User: The target is Ribonuclease 3 from Bacillota: MELGELEAKAGYAFKNRELLLTALTHSSYSNEYSKKRGDIGFNERLEFLGDAVLELVTSQFLFENNPDMPEGSMSKMRAAMVCEPSLAFCARELGLGGFLRLGKGEDMTGGRNRDSILSDAFEALIGAIYLDGGLGEAQQFIHTRALSKLNEARMFKDSKTMLQEITQERFHCMPDYVLLKEEGPAHMRRFTVEVHIAGKPFAVGVGTSKKGAEQEAARKAVKQLQEGSGDHVPEKH

The starting nanobody, numbered sequentially along its chain, is: QLQLVESGGGLVQAGGSMRLSCAASRNIELLTMGWHRQAPGKQRELVAKIAWDYTKYADSVKGRFTISRDNTKNTVYLQMNSLKVEDTAVYYCAAADFIRKRDYWGQGTQVTVSS

Folding the sequences together gives this model.
Amino acid sequence: MELGELEAKAGYAFKNRELLLTALTHSSYSNEYSKKRGDIGFNERLEFLGDAVLELVTSQFLFENNPDMPEGSMSKMRAAMVCEPSLAFCARELGLGGFLRLGKGEDMTGGRNRDSILSDAFEALIGAIYLDGGLGEAQQFIHTRALSKLNEARMFKDSKTMLQEITQERFHCMPDYVLLKEEGPAHMRRFTVEVHIAGKPFAVGVGTSKKGAEQEAARKAVKQLQEGSGDHVPEKH
Amino acid sequence: QLQLVESGGGLVQAGGSMRLSCAASRNIELLTMGWHRQAPGKQRELVAKIAWDYTKYADSVKGRFTISRDNTKNTVYLQMNSLKVEDTAVYYCAAADFIRKRDYWGQGTQVTVSS
């Protein structure tokens, strides 16, 4: 609920926090509460603007870094980079769902974790940063909080397989997944799994199934192993 | 960070074929991947690169070499056909990360083409 926490995660401190609040406000909230609290802006116009800013920054990035690439290939790559699932992933990495203002019905039906709502809010945040800080600040946000995260979004497909390949190559071992606990009511079961590498506990994942928890543990482990490596010199047993 | 491990090099007769592989430690789909080579006493030169669905080749290998990748295996390949003695070099896999402004390199694999 603290906007300053979101600003810290985003790497941008708003001069006009009403823009930030509007970017975080879904139409369901505005529809539900406007009569009690006066007219409450919502994020659709900011999303519209943010979509254009994101398209510009991404297009420029592709253009500058791929001087030989045909327009058709750049268009396909851009579409893959800025699609709804990718933007929703970036929003989740920012914890954006916890800051959203949603109507009660939308919130109770899982709106805080819905890809469409998260993606739209992420674009609205870009639009808000653009209006508050200009194109340079929006570009910085997009590079550090969207583009930098897209390779991680793509990694999610099969983290257990990726971890197995890394541990086999570097440590000549297989990952071992240990269930630490299973808790919660039947309709909201949570599984906590720890992955061990070469006999050492390495990462913990939580999920609504054992398999999902294992994938999350593997994802964290892969991220740590990749961040801990230099540009050169792989480590082996 | 990103680790790249080449394999598939060795000795081959002129006119022969060879396939190099480069296994990456993380997803490479949005990176520019490439193969470079360095002959003794010469500068490292680009052989081929792939970015998304676009490929580019050095003039000296065009029509003989093919770069490809399998994003599900995080692996890049260089198929080398009609090999010439002049292709003898250490071949390096490379990745360019334009966001972090860093290049990543493998340790290289020797390709030797005998006459």

Expert: Every structure and effect on binding here is a prediction model's presumably reasonable guess, not a measurement.

User: The first trial is R to W at position 26, in the binder's CDR1. The arginine only grazes target N151. What happens?

Expert: Predicted affinity falls, so the starting design remains the reference, the best so far and the basis for the next substitution. W26 finds no stable contact, and the binder shifts on the target. The bulky ring may be hard to accommodate, though the contacts give no clear cause.

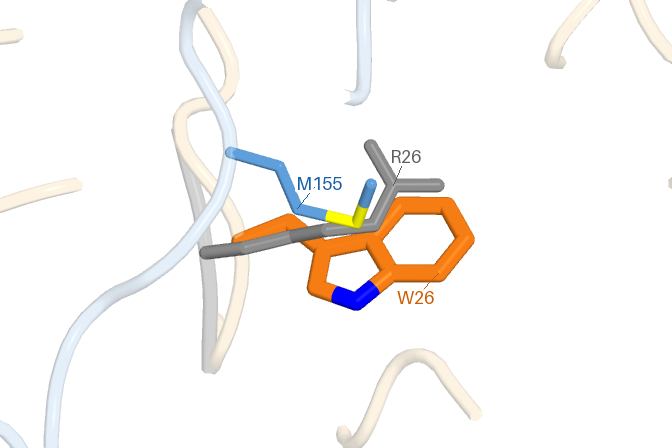
R to W at position 26 near target M155, with the old side chain gray, the new one orange and the target's residues blue. Here and below, any dashes link polar atoms that lie close in one sampled model; the text follows the consensus of the predictions, so the two can differ.

User: What about K to N at position 56, in CDR2? The lysine lies against target D68 and forms a salt bridge with it.

Expert: Predicted affinity holds steady, and the reference stays. N56 only brushes D68, so this salt bridge seems dispensable, perhaps because binder K49 also pairs with that aspartate.

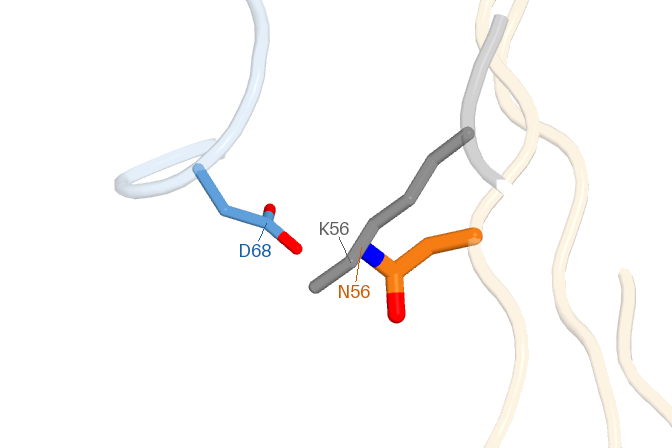
K to N at position 56, beside target D68.

User: In CDR3, I99 rests against target F61, L147 and S148. How does I to P at position 99 fare?

Expert: It leaves predicted affinity about the same and is not kept. Proline touches the same three residues, and binder L30 gains a backbone hydrogen bond to target N151. A compact nonpolar ring can apparently stand in for isoleucine here.

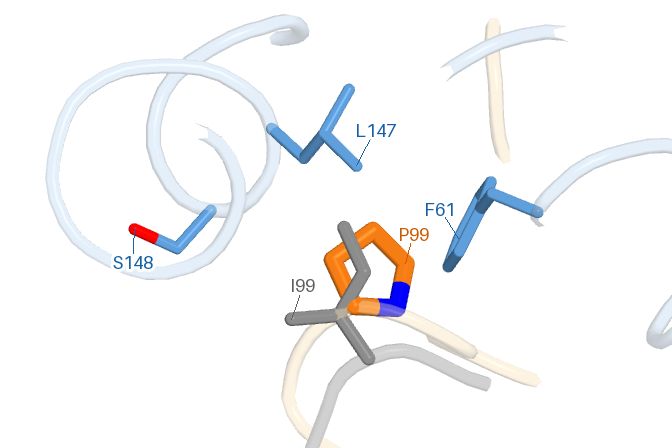
I to P at position 99, with target F61, L147 and S148.

User: And L to T at position 30, in CDR1? The leucine sits among target M77, M81, L150 and R154.

Expert: Predicted affinity falls sharply, so leucine stays. The variant cannot be placed reliably on the target, leaving no new contacts to read. Threonine is shorter and more polar, and probably cannot fill this largely hydrophobic patch between helices.

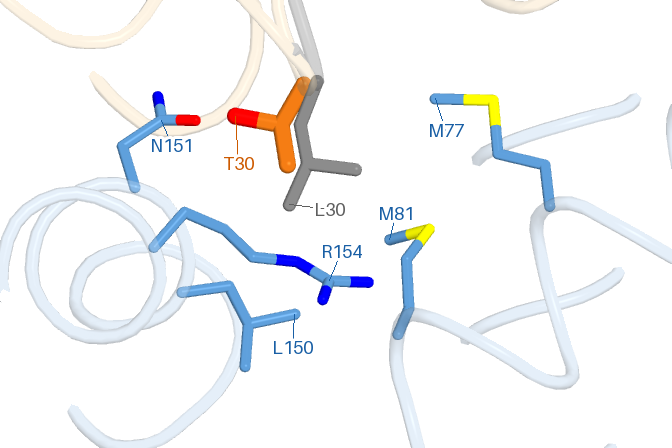
L to T at position 30, overlaid on the reference pose with target M77, M81, L150, N151 and R154.

User: Y54 in CDR2 touches target loop residues D68, M69 and P70, and hydrogen bonds to the D68 backbone. What does Y to A at position 54 do?

Expert: There is little change in predicted affinity, and the reference stands. A54 retains only the contact with M69. This suggests that the ring and its hydrogen bond add little overall, even though they reach across the loop.

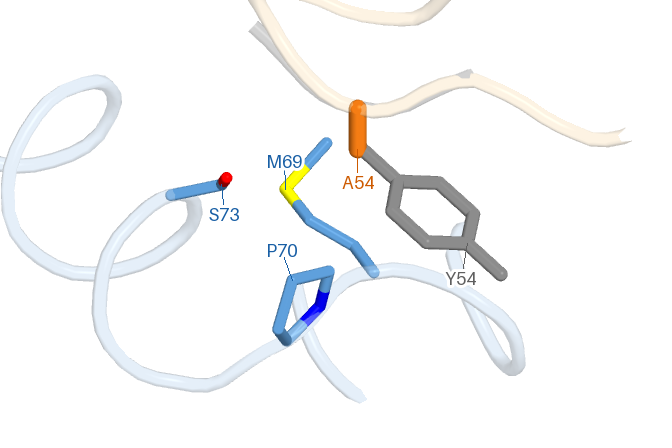
Y to A at position 54, with target M69, P70 and S73.

User: Next is R to K at position 102, in CDR3, where the arginine has no lasting contact with the target.

Expert: Predicted affinity is essentially unchanged, so R102 stays. The lysine does not engage the target either, although binder D53 now lies against target S73. Exchanging two positive residues outside the interface plausibly matters little.

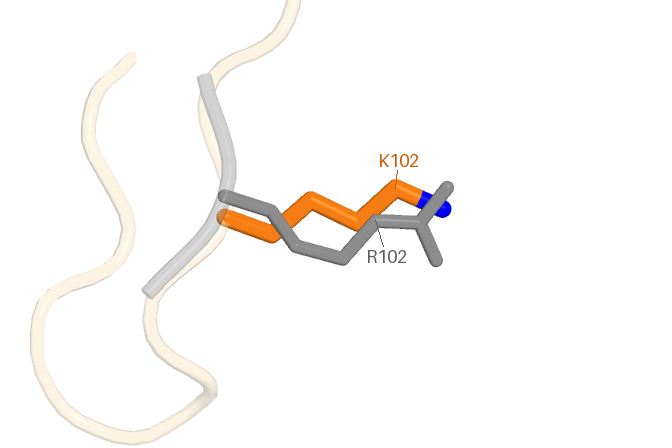
R to K at position 102, with no target residue near enough to draw.

User: How about N to Y at position 27, in CDR1? The asparagine lightly touches target N151 and M155.

Expert: This is predicted to boost binding greatly, and the variant becomes the reference. Y27 lies against target N151, R154, M155 and M162, and both it and binder L30 gain backbone hydrogen bonds to N151. The aromatic ring probably covers a methionine-rich surface that asparagine hardly reaches, which may also settle CDR1 against the helix.

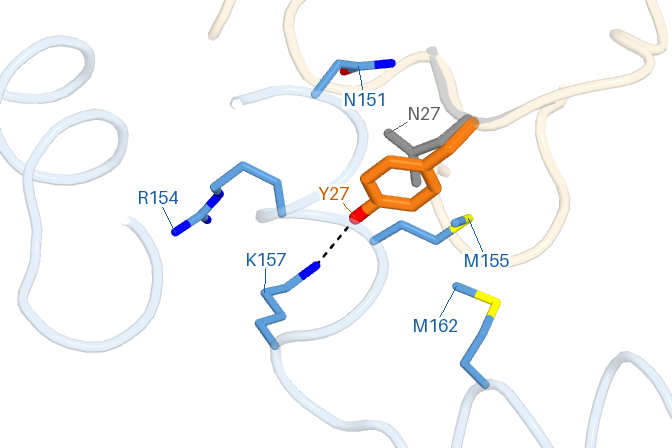
N to Y at position 27, with target N151, R154, M155, K157 and M162.

User: Its neighbor I28 makes only glancing contact with target N151. What follows from I to E at position 28?

Expert: Predicted affinity falls steeply, and the substitution is dropped. E28 hydrogen bonds to N151, and binder W52 reaches target R154. However, binder Y27 loses its backbone bond to N151, and L30 loses contact with R154. Isoleucine may support the loop's shape, so that the new hydrogen bond comes at its neighbors' expense.

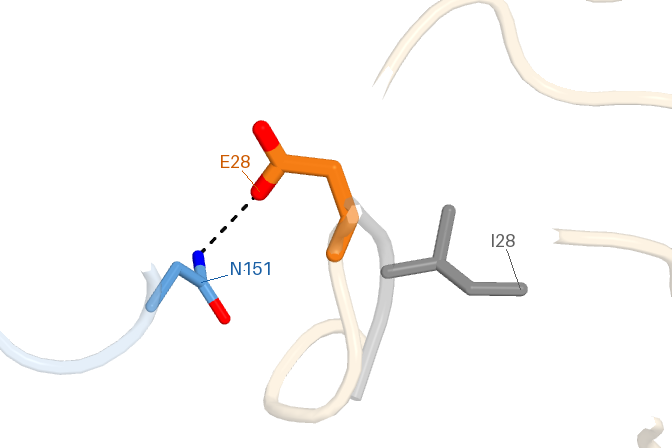
I to E at position 28, beside target N151.

User: What about R to P at position 26? In the current reference, this arginine has no persistent target contact.

Expert: Proline is predicted to diminish binding, so R26 remains. P26 also makes no stable contact, and binder Y27 loses its backbone bond to target N151. Since tryptophan and proline both fare worse, this position may act indirectly, through the shape of CDR1.

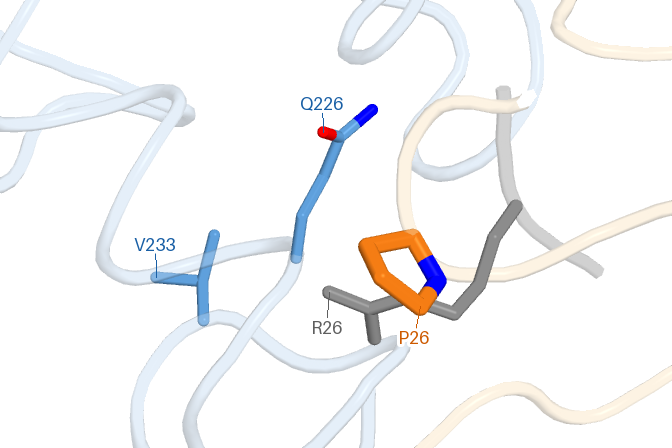
R to P at position 26, with target Q226 and V233.

User: Y27 touches target N151, R154, M155 and M162, with a backbone hydrogen bond to N151. How does Y to D at position 27 compare?

Expert: Predicted affinity falls a long way, and tyrosine is retained. No dependable bound arrangement emerges for the variant. A short, charged aspartate is probably a poor match for the methionines that the ring covers, even with positive R154 nearby.

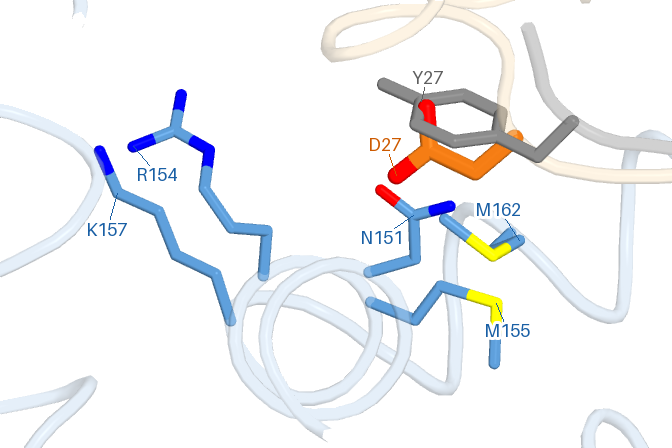
Y to D at position 27, with target N151, R154, M155, K157 and M162.

User: Back in CDR3, what does I to A at position 99 do? The isoleucine still meets target F61, L147 and S148.

Expert: Predicted affinity rises, giving a new reference with both Y27 and A99. Alanine keeps the contacts with F61 and L147, while binder R100 now touches S148 and binder L31 touches target N151. Being smaller than isoleucine or proline, it may let other residues settle closer while preserving a nonpolar contact.

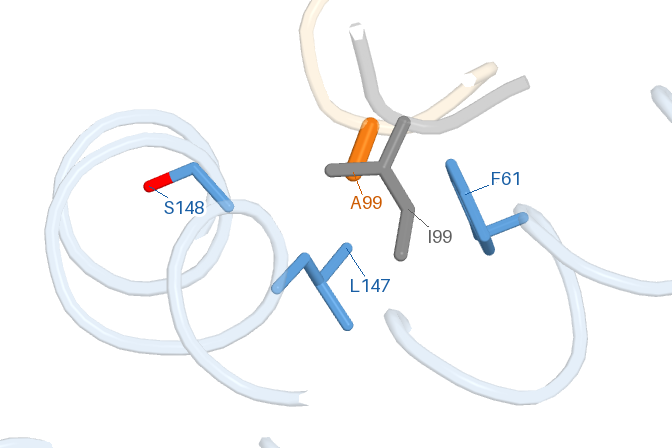
I to A at position 99, with target F61, L147 and S148.

User: And E to H at position 29, in CDR1? The glutamate lies along target R154, forms salt bridges with R154 and K157, and has a backbone hydrogen bond to N151.

Expert: That is predicted to diminish binding greatly, so E29 stays. H29 merely skims N151, and the binder shifts. Binder Y27 loses its backbone bond to N151 and its contacts with target M155 and M162. Binder A99 gains contact with target S148, and R100 pairs with target E152, but these apparently cannot compensate. The likely cause is the loss of a negative charge facing two positive side chains.

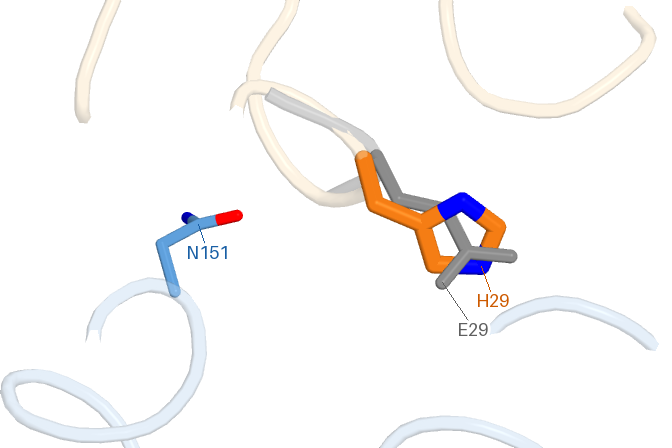
E to H at position 29, beside target N151.

User: A99 sits against target F61 and L147. What happens with A to D at position 99?

Expert: There is a large fall in predicted affinity, and alanine is kept. D99 touches only F61. Binder R100 loses its contact with target S148 and its hydrogen bond to that backbone, meeting target N65 instead, while binder F98 trades N65 for target M81. Placing a charge against this hydrophobic patch is probably costly and appears to rearrange CDR3.

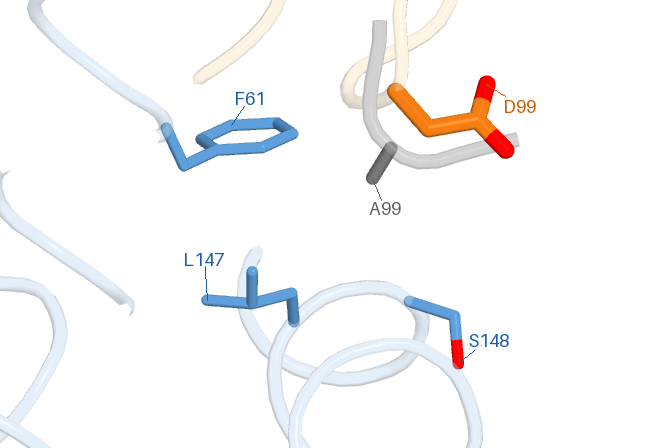
A to D at position 99, with target F61, L147 and S148.

User: How does F to Y at position 98 fare? This CDR3 phenylalanine leans on target F61 and N65.

Expert: Predicted affinity stays level, and the reference is unchanged. Y98 meets the same two residues, suggesting that the ring does the work and the hydroxyl is simply tolerated.

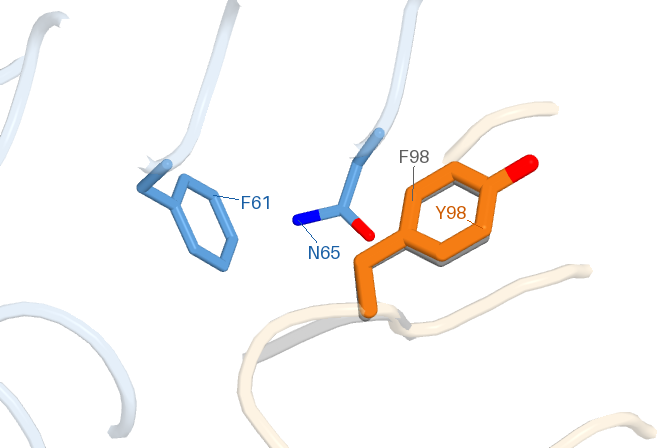
F to Y at position 98, with target F61 and N65.

User: Which design is best overall?

Expert: The one carrying N to Y at position 27 and I to A at position 99. Its interface is modelled with confidence, and its predicted affinity is far above that of the start.

Its sequence is: QLQLVESGGGLVQAGGSMRLSCAASRYIELLTMGWHRQAPGKQRELVAKIAWDYTKYADSVKGRFTISRDNTKNTVYLQMNSLKVEDTAVYYCAAADFARKRDYWGQGTQVTVSS

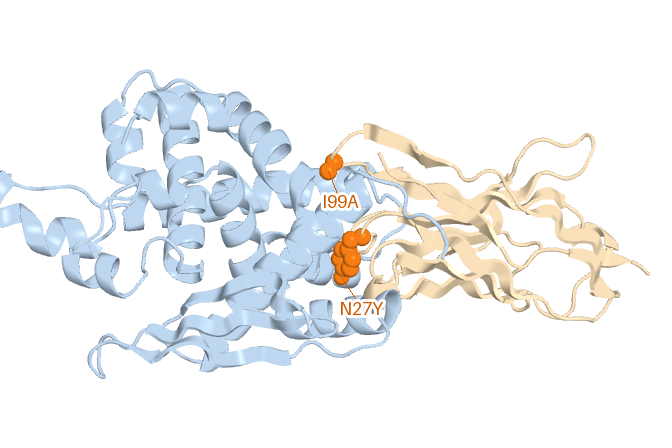
The whole final complex, with the target pale blue, the binder pale orange and binder Y27 and A99 as orange spheres.

User: What does this target want from a binder?

Expert: The predictions favor a CDR1 fitted closely to the target's helices, with backbone hydrogen bonds to target N151. They favor tyrosine at binder position 27 against target M155 and M162, a negative glutamate at 29 facing target R154 and K157, and a hydrophobic leucine at 30 among target M77, M81 and L150. Binder R26 and I28 seem worth keeping too, perhaps for loop shape.

In CDR3, they favor a small nonpolar residue at 99 against target F61 and L147, and accept either phenylalanine or tyrosine at 98. In CDR2, Y54 and K56 each tolerate the one replacement tried, while W52 touches target K76, M77 and A80 but is untested.

The predictions argue against aspartate at 27 or 99, glutamate at 28, a small polar residue at 30, tryptophan or proline at 26, and giving up the negative charge at 29.